The target is subunit E of an NAD(P)H-dependent oxidoreductase from Pseudomonadota, possibly just one domain: VQPFEHPGLGRKRAKATPKGRQVETSALREIEALIGDRPRRRDLLIEHLHLIQDHYHQIAAAHLAALADLMNLSFAEVFETASFYAH

The starting design is a 93-residue minibinder: SREARKLLRHLKFMKRFFENELKRAKKMKSSDRKIEMRYNKKFLKVIDKDLKEVRKVIKNLDDPKADRKARKIHKRVRKSTRKLFREFDKALQ

The target site is largely helical. Ile59, Ala60, Ala61, Leu64, Phe75, Ala76, Phe79 and Phe84 supply nonpolar surface, while Arg21, Gln58, Glu80 and Ser83 offer polar partners. The binder meets it with helices 1 and 3. Every structure and binding effect here is computed, and none has been measured.

The first mutant, Phe17Tyr+Phe18Ile, is predicted to bind worse than the start. Both phenylalanines lie in helix 1 against the target's Phe79, and Phe17 also reaches Ala61 and Leu64. With a hydroxyl added to one ring and the other ring gone, the binder finds no reliable placement. Either mutation could be responsible.

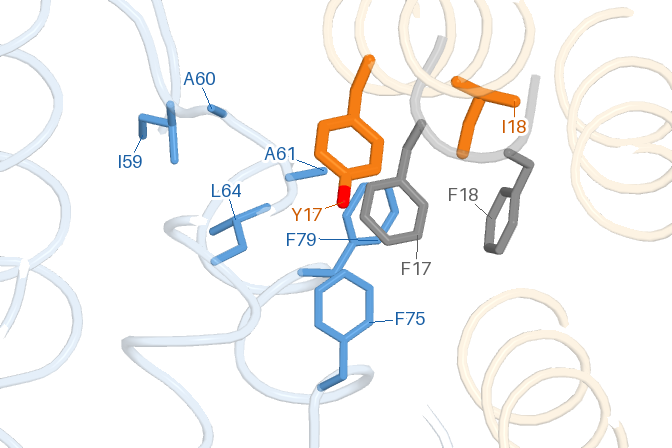
Phe17Tyr+Phe18Ile near the target's Ala61, Leu64 and Phe79, with old side chains gray, new ones orange and target residues blue. Throughout, dashed lines are the polar contacts of just the one model drawn; a bond that most other predictions lack is treated as absent in the text.

Phe43Tyr is predicted to bind far better and becomes the current lead. This helix 2 position makes no lasting target contact with either side chain. An unfavorable approach between the binder's Arg24 and the target's Arg21, both positive, disappears, but the contacts don't show how the tyrosine would cause that.

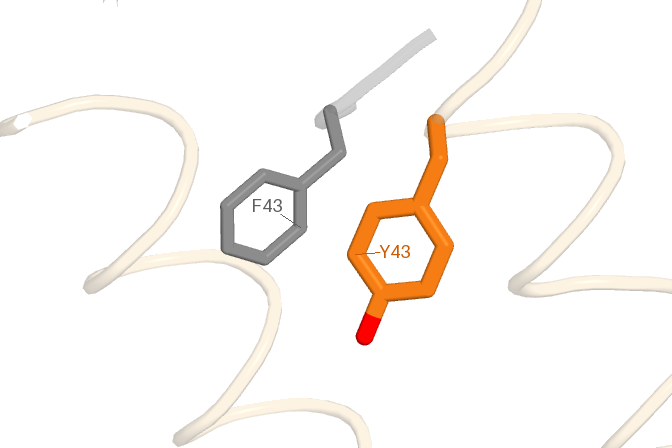
Phe43Tyr, with no target residue close enough to draw.

With Phe17Val, predicted binding is far worse. In the current lead, Phe17 nestles among the target's Ile59, Ala60, Ala61, Leu64 and Phe79. Valine is hydrophobic too, but probably too short to span that patch, and the modelled complex becomes uncertain.

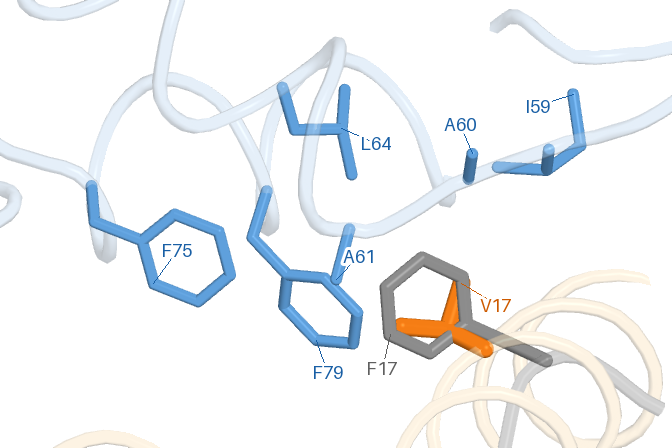
Phe17Val beside the target's Ile59, Ala61, Leu64 and Phe79.

Asp89Lys is also expected to bind far worse. The helix 3 aspartate rests against the target's Gly20, and with lysine no dependable arrangement emerges. Gly20 sits between Lys19 and Arg21, so that loop may repel another positive charge.

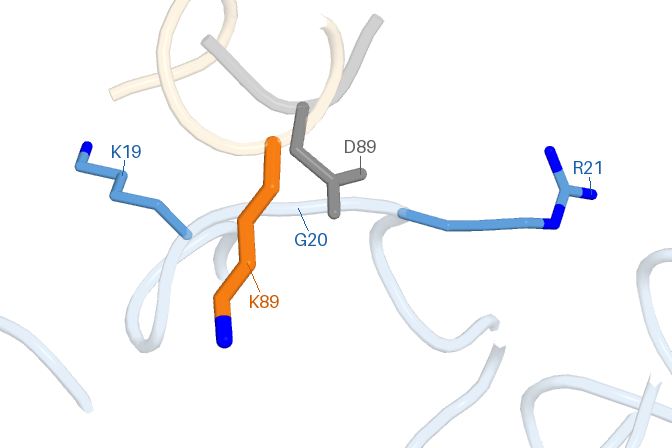
Asp89Lys near the target's Lys19, Gly20 and Arg21.

Predicted binding drops sharply with Phe85Ile. From helix 3, Phe85 covers the target's Phe75, Ala76 and Phe79. Isoleucine keeps the first two but loses Phe79, suggesting that the ring's reach matters.

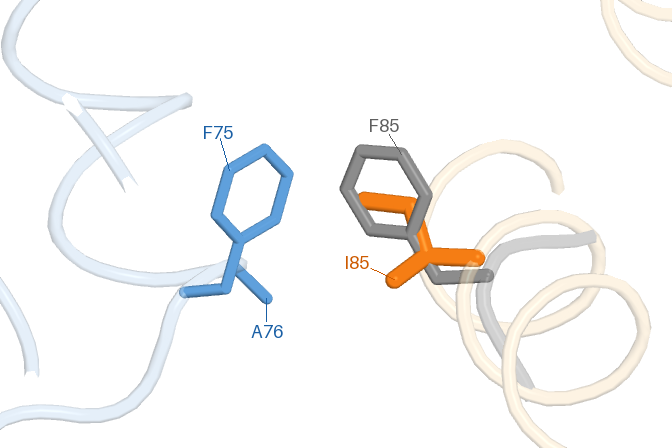
Phe85Ile by the target's Phe75 and Ala76, with the old binder laid onto the new pose.

Phe17Trp is predicted to bind far worse. Phenylalanine's snug fit between the target's Ile59, Leu64 and Phe79 gives way to a complex with no trustworthy geometry. Given the valine result, this pocket seems to select for shape as well as hydrophobicity.

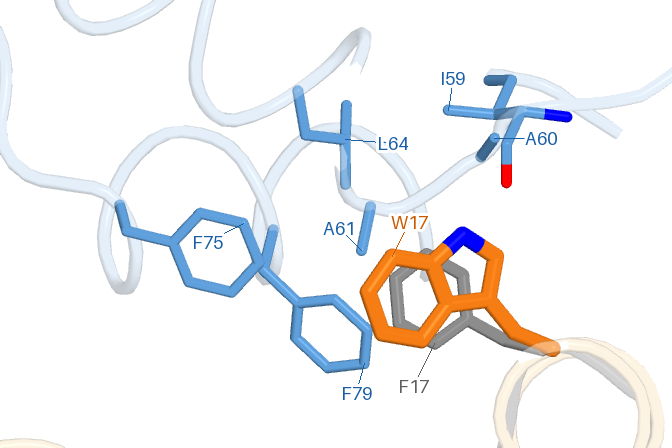
Phe17Trp laid onto the earlier pose, near the target's Ile59, Leu64 and Phe79.

Met14Gln improves predicted binding and is carried forward. Glutamine keeps methionine's contact from helix 1 to the target's Phe79 and adds a hydrogen bond to Ser83, while the binder's His10 gives up its bond to that serine's side chain. A polar tip on a similarly long side chain plausibly suits this boundary between ring and hydroxyl.

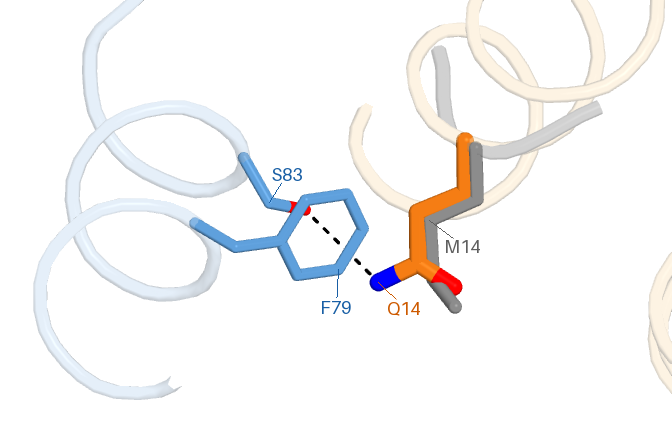
Met14Gln with the target's Phe79 and Ser83.

His10Ala+Thr81Leu is predicted to bind better, making it the current lead. In helix 1, Ala10 still touches the target's Ser83 and Phe84 but loses histidine's hydrogen bond to the Ser83 backbone. In helix 3, Leu81 only grazes Phe79, which threonine lay against. The binder's Gln14 settles closer to Ser83, and its Asn20 lets go of the target's Gln58. Alanine may make room for Gln14, though neither mutation is tested alone.

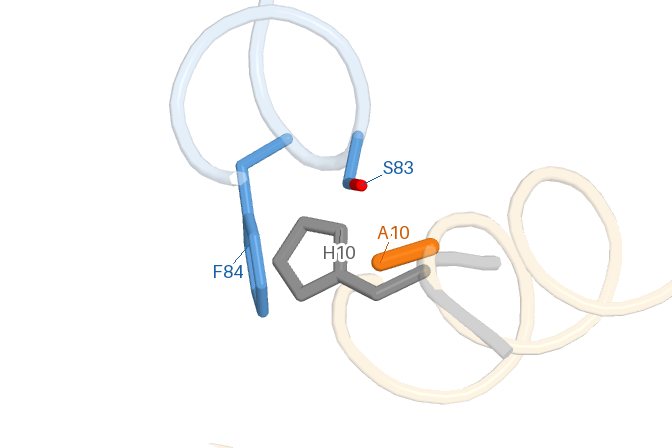
His10Ala with the target's Ser83 and Phe84.

For Ala10Ile+Phe17Tyr, the prediction is far worse binding. Ile10 retains alanine's partners, but Tyr17 trades the target's Ile59 and Ala60 for Phe75. The binder's Glu21 also loses a hydrogen bond to the Ala61 backbone, and its His74 leaves the target's Phe84. Extra bulk at either position may unseat the helices.

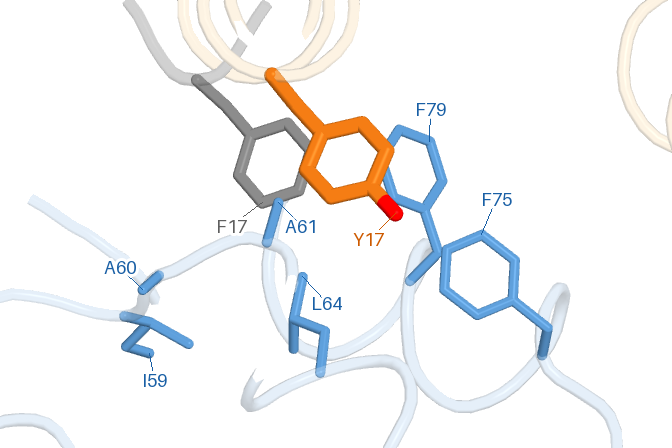
Phe17Tyr near the target's Ile59, Ala60, Phe75 and Phe79.

Gln14Ala is expected to bind worse. Alanine cannot hydrogen-bond to the target's Ser83 and hardly reaches Phe79, and the binder's Glu21 again releases Ala61. Position 14 appears to benefit from both length and a polar end.

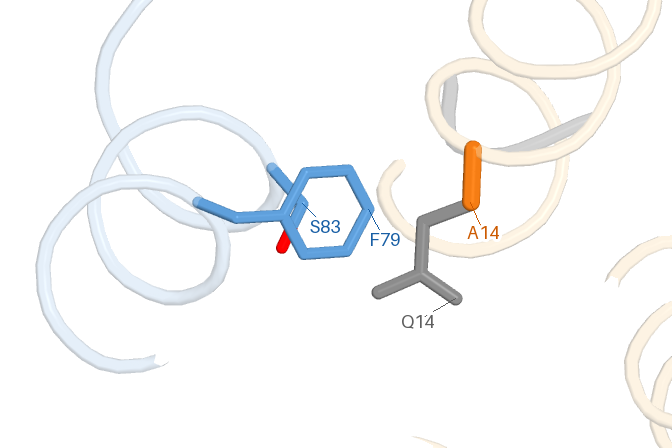
Gln14Ala with the target's Phe79 and Ser83.

Arg78His leaves predicted binding about the same and is not kept. Arginine's salt bridge from helix 3 to the target's Glu80 becomes a hydrogen bond. The binder shifts, its Arg82 loses a salt bridge to Glu80, and its His74 gains a hydrogen bond there, which may compensate.

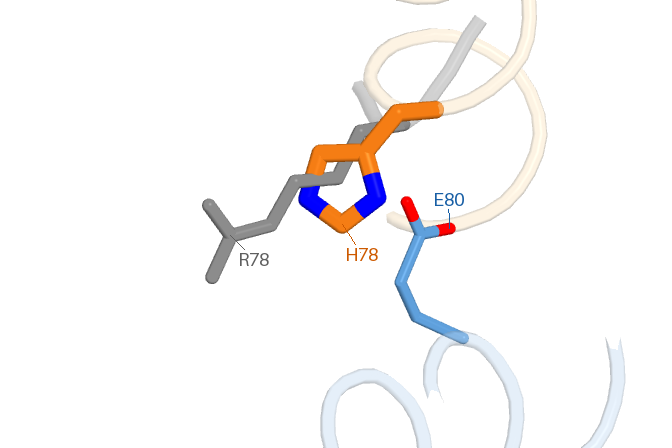
Arg78His beside the target's Glu80.

Phe13Ser+Phe18Met is predicted to bind far worse. In helix 1, Phe13 lies against the target's Ile59, Ala82, Ser83 and His87, while Phe18 leans on Phe79. Without them, the binder has no convincing position. Removing two rings probably costs too much buried surface, though their shares can't be separated.

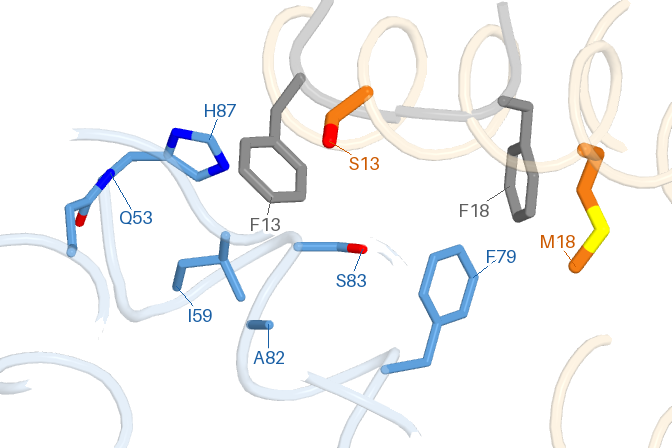
Phe13Ser+Phe18Met near the target's Ile59, Phe79, Ala82, Ser83 and His87.

Phe85Tyr makes predicted binding much worse. Tyrosine keeps the target's Phe75 but loses Ala76 and Phe79, and the binder's Phe17 slips off Ile59 and Ala60. The hydroxyl may not fit this nonpolar surface. Like isoleucine, tyrosine fails to preserve the Phe79 contact.

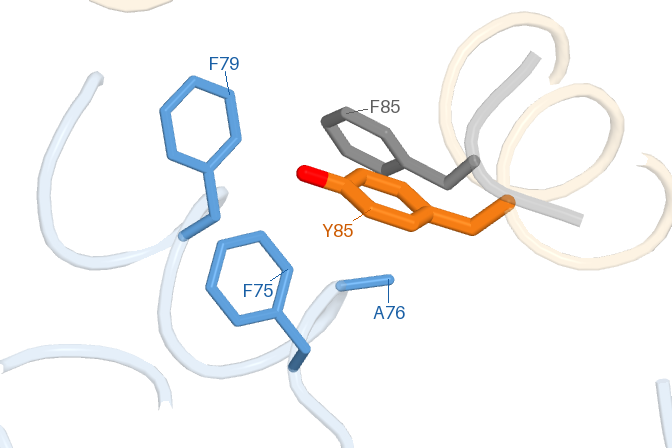
Phe85Tyr with the target's Phe75, Ala76 and Phe79.

Arg78Tyr is predicted to bind about as well as the current lead, which stays. The salt bridge to the target's Glu80 goes, and the ring lies against Glu80 and Phe84. As with histidine, other contacts seem able to replace the charge pair.

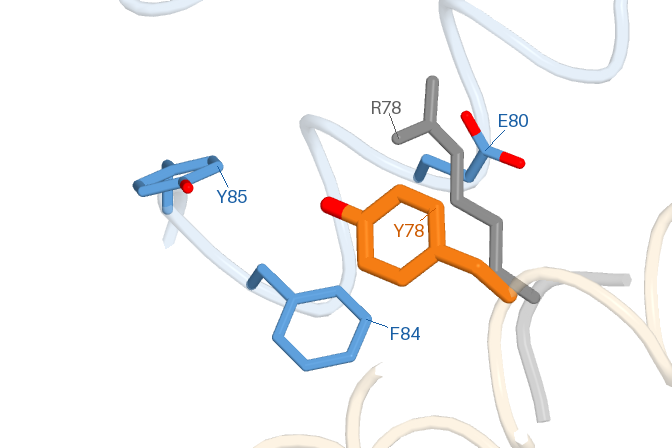
Arg78Tyr near the target's Glu80, Phe84 and Tyr85.

Expected binding is far worse with Glu21Ser. The helix 1 glutamate touches the target's Ala61 and hydrogen-bonds to its backbone, whereas serine holds nothing consistently. The binder moves, and its Phe17 leaves Ile59 and Ala60 for Phe75. Glutamate may act as a tether that keeps this ring seated.

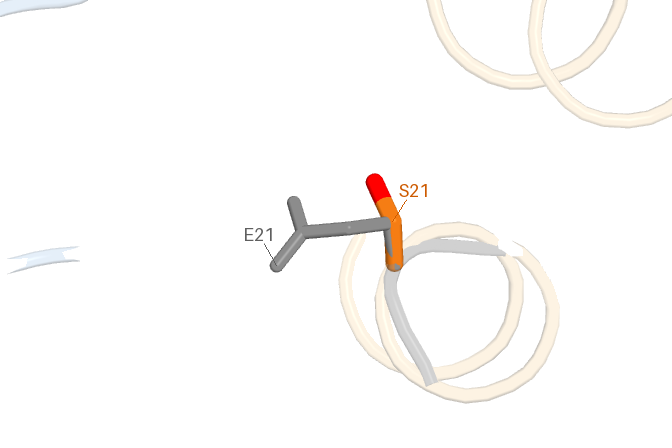
Glu21Ser with the old binder laid onto the new pose and no target residue close enough to draw.

Arg82Lys+Phe88Asp, both in helix 3, is predicted to bind far worse. Lys82 loses arginine's salt bridge to the target's Glu80 and only brushes Ala76. Asp88 adds a salt bridge and a backbone hydrogen bond to the target's Arg21, which phenylalanine simply touched. But the binder shifts, its Phe17 leaves Ile59 and Ala60, and its Glu21 turns from Ala61 to Arg21. The new charge pairs apparently don't repay those losses.

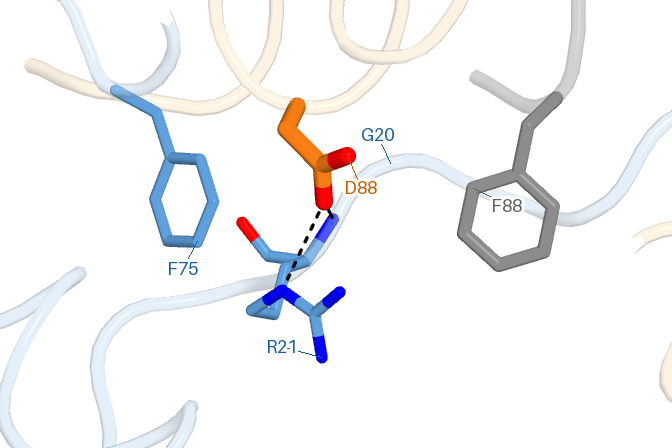
Phe88Asp near the target's Gly20, Arg21 and Phe75, with the old binder laid onto the new pose.

Phe88His is predicted to bind better and becomes the current lead. Histidine gives up phenylalanine's contact with the target's Arg21 and finds no stable replacement. The binder repositions, and its Arg24 gains a hydrogen bond to the target's Gln58, so the benefit may be indirect.

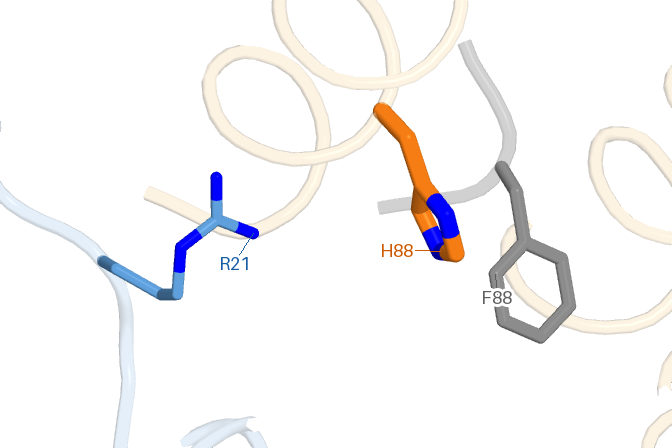
Phe88His near the target's Arg21.

With Ala10Asp+Phe13Leu, predicted binding is far worse. Asp10 keeps the target's Phe84 but loses Ser83. Leu13 merely skims Ser83 and Ala86, abandoning Ile59, Ala82 and His87, and the binder shifts. Either the added charge or the missing ring could be to blame.

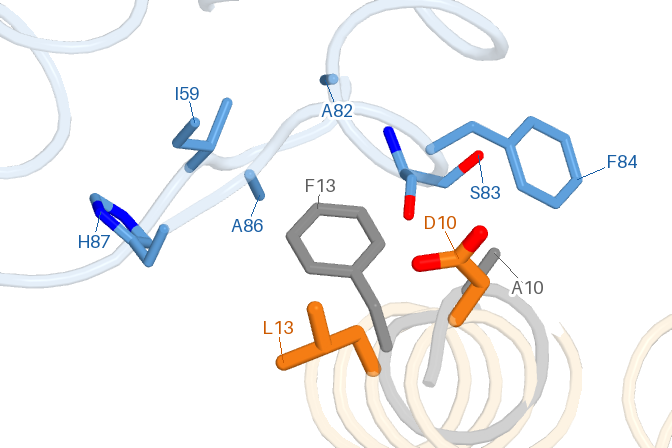
Ala10Asp+Phe13Leu near the target's Ile59, Ala82, Ser83, Phe84, Ala86 and His87.

Gln93Arg makes little difference to predicted binding and is left out. The binder's terminal glutamine has no regular partner, and arginine just grazes the target's Pro18. A shift brings the binder's His88 and Asp89 against the target's Arg21, without evident benefit.

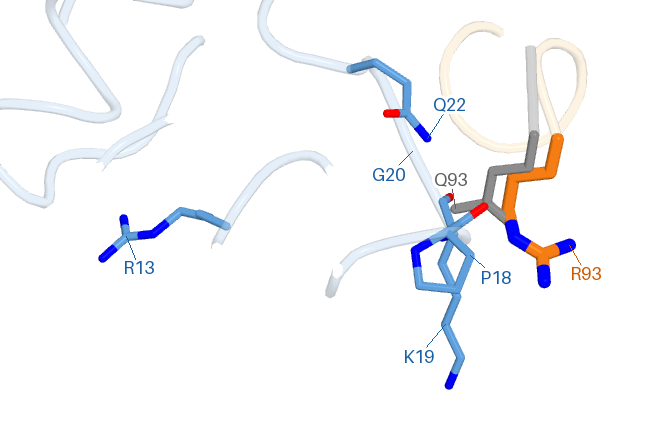
Gln93Arg near the target's Arg13, Pro18, Lys19, Gly20 and Gln22.

The best design carries His10Ala+Met14Gln+Phe43Tyr+Thr81Leu+Phe88His. It is predicted to bind far better than the start, with a confidently modelled interface.

Its sequence is: SREARKLLRALKFQKRFFENELKRAKKMKSSDRKIEMRYNKKYLKVIDKDLKEVRKVIKNLDDPKADRKARKIHKRVRKSLRKLFREHDKALQ

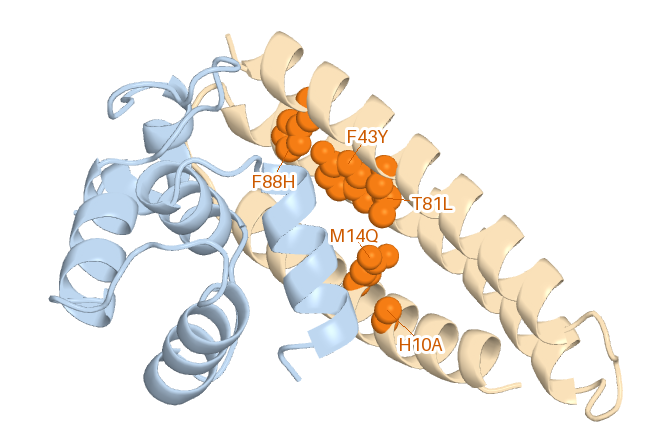
The final complex, with the target pale blue, the binder pale orange and side chains that differ from the start as orange spheres.

For this target, the predictions favor a core of phenylalanines on and around its Phe79. Keep the binder's Phe17 across Ile59, Ala60, Ala61 and Leu64, and its Phe85 over Phe75 and Ala76, avoiding smaller or larger substitutes. Phe13 and Phe18 also look worth keeping, though they change only in double mutants.

Around that core, the predictions favor glutamine at binder position 14 for the target's Ser83, glutamate at 21 for the Ala61 backbone, and probably a small residue at 10. Arg78 and Arg82 pair with the target's Glu80, but position 78 accepts histidine or tyrosine too. Tyr43 and His88 help without steady target contact. Avoid lysine at 89, beside the target's positive loop, and be wary of new salt bridges that come at the cost of Phe17's seat.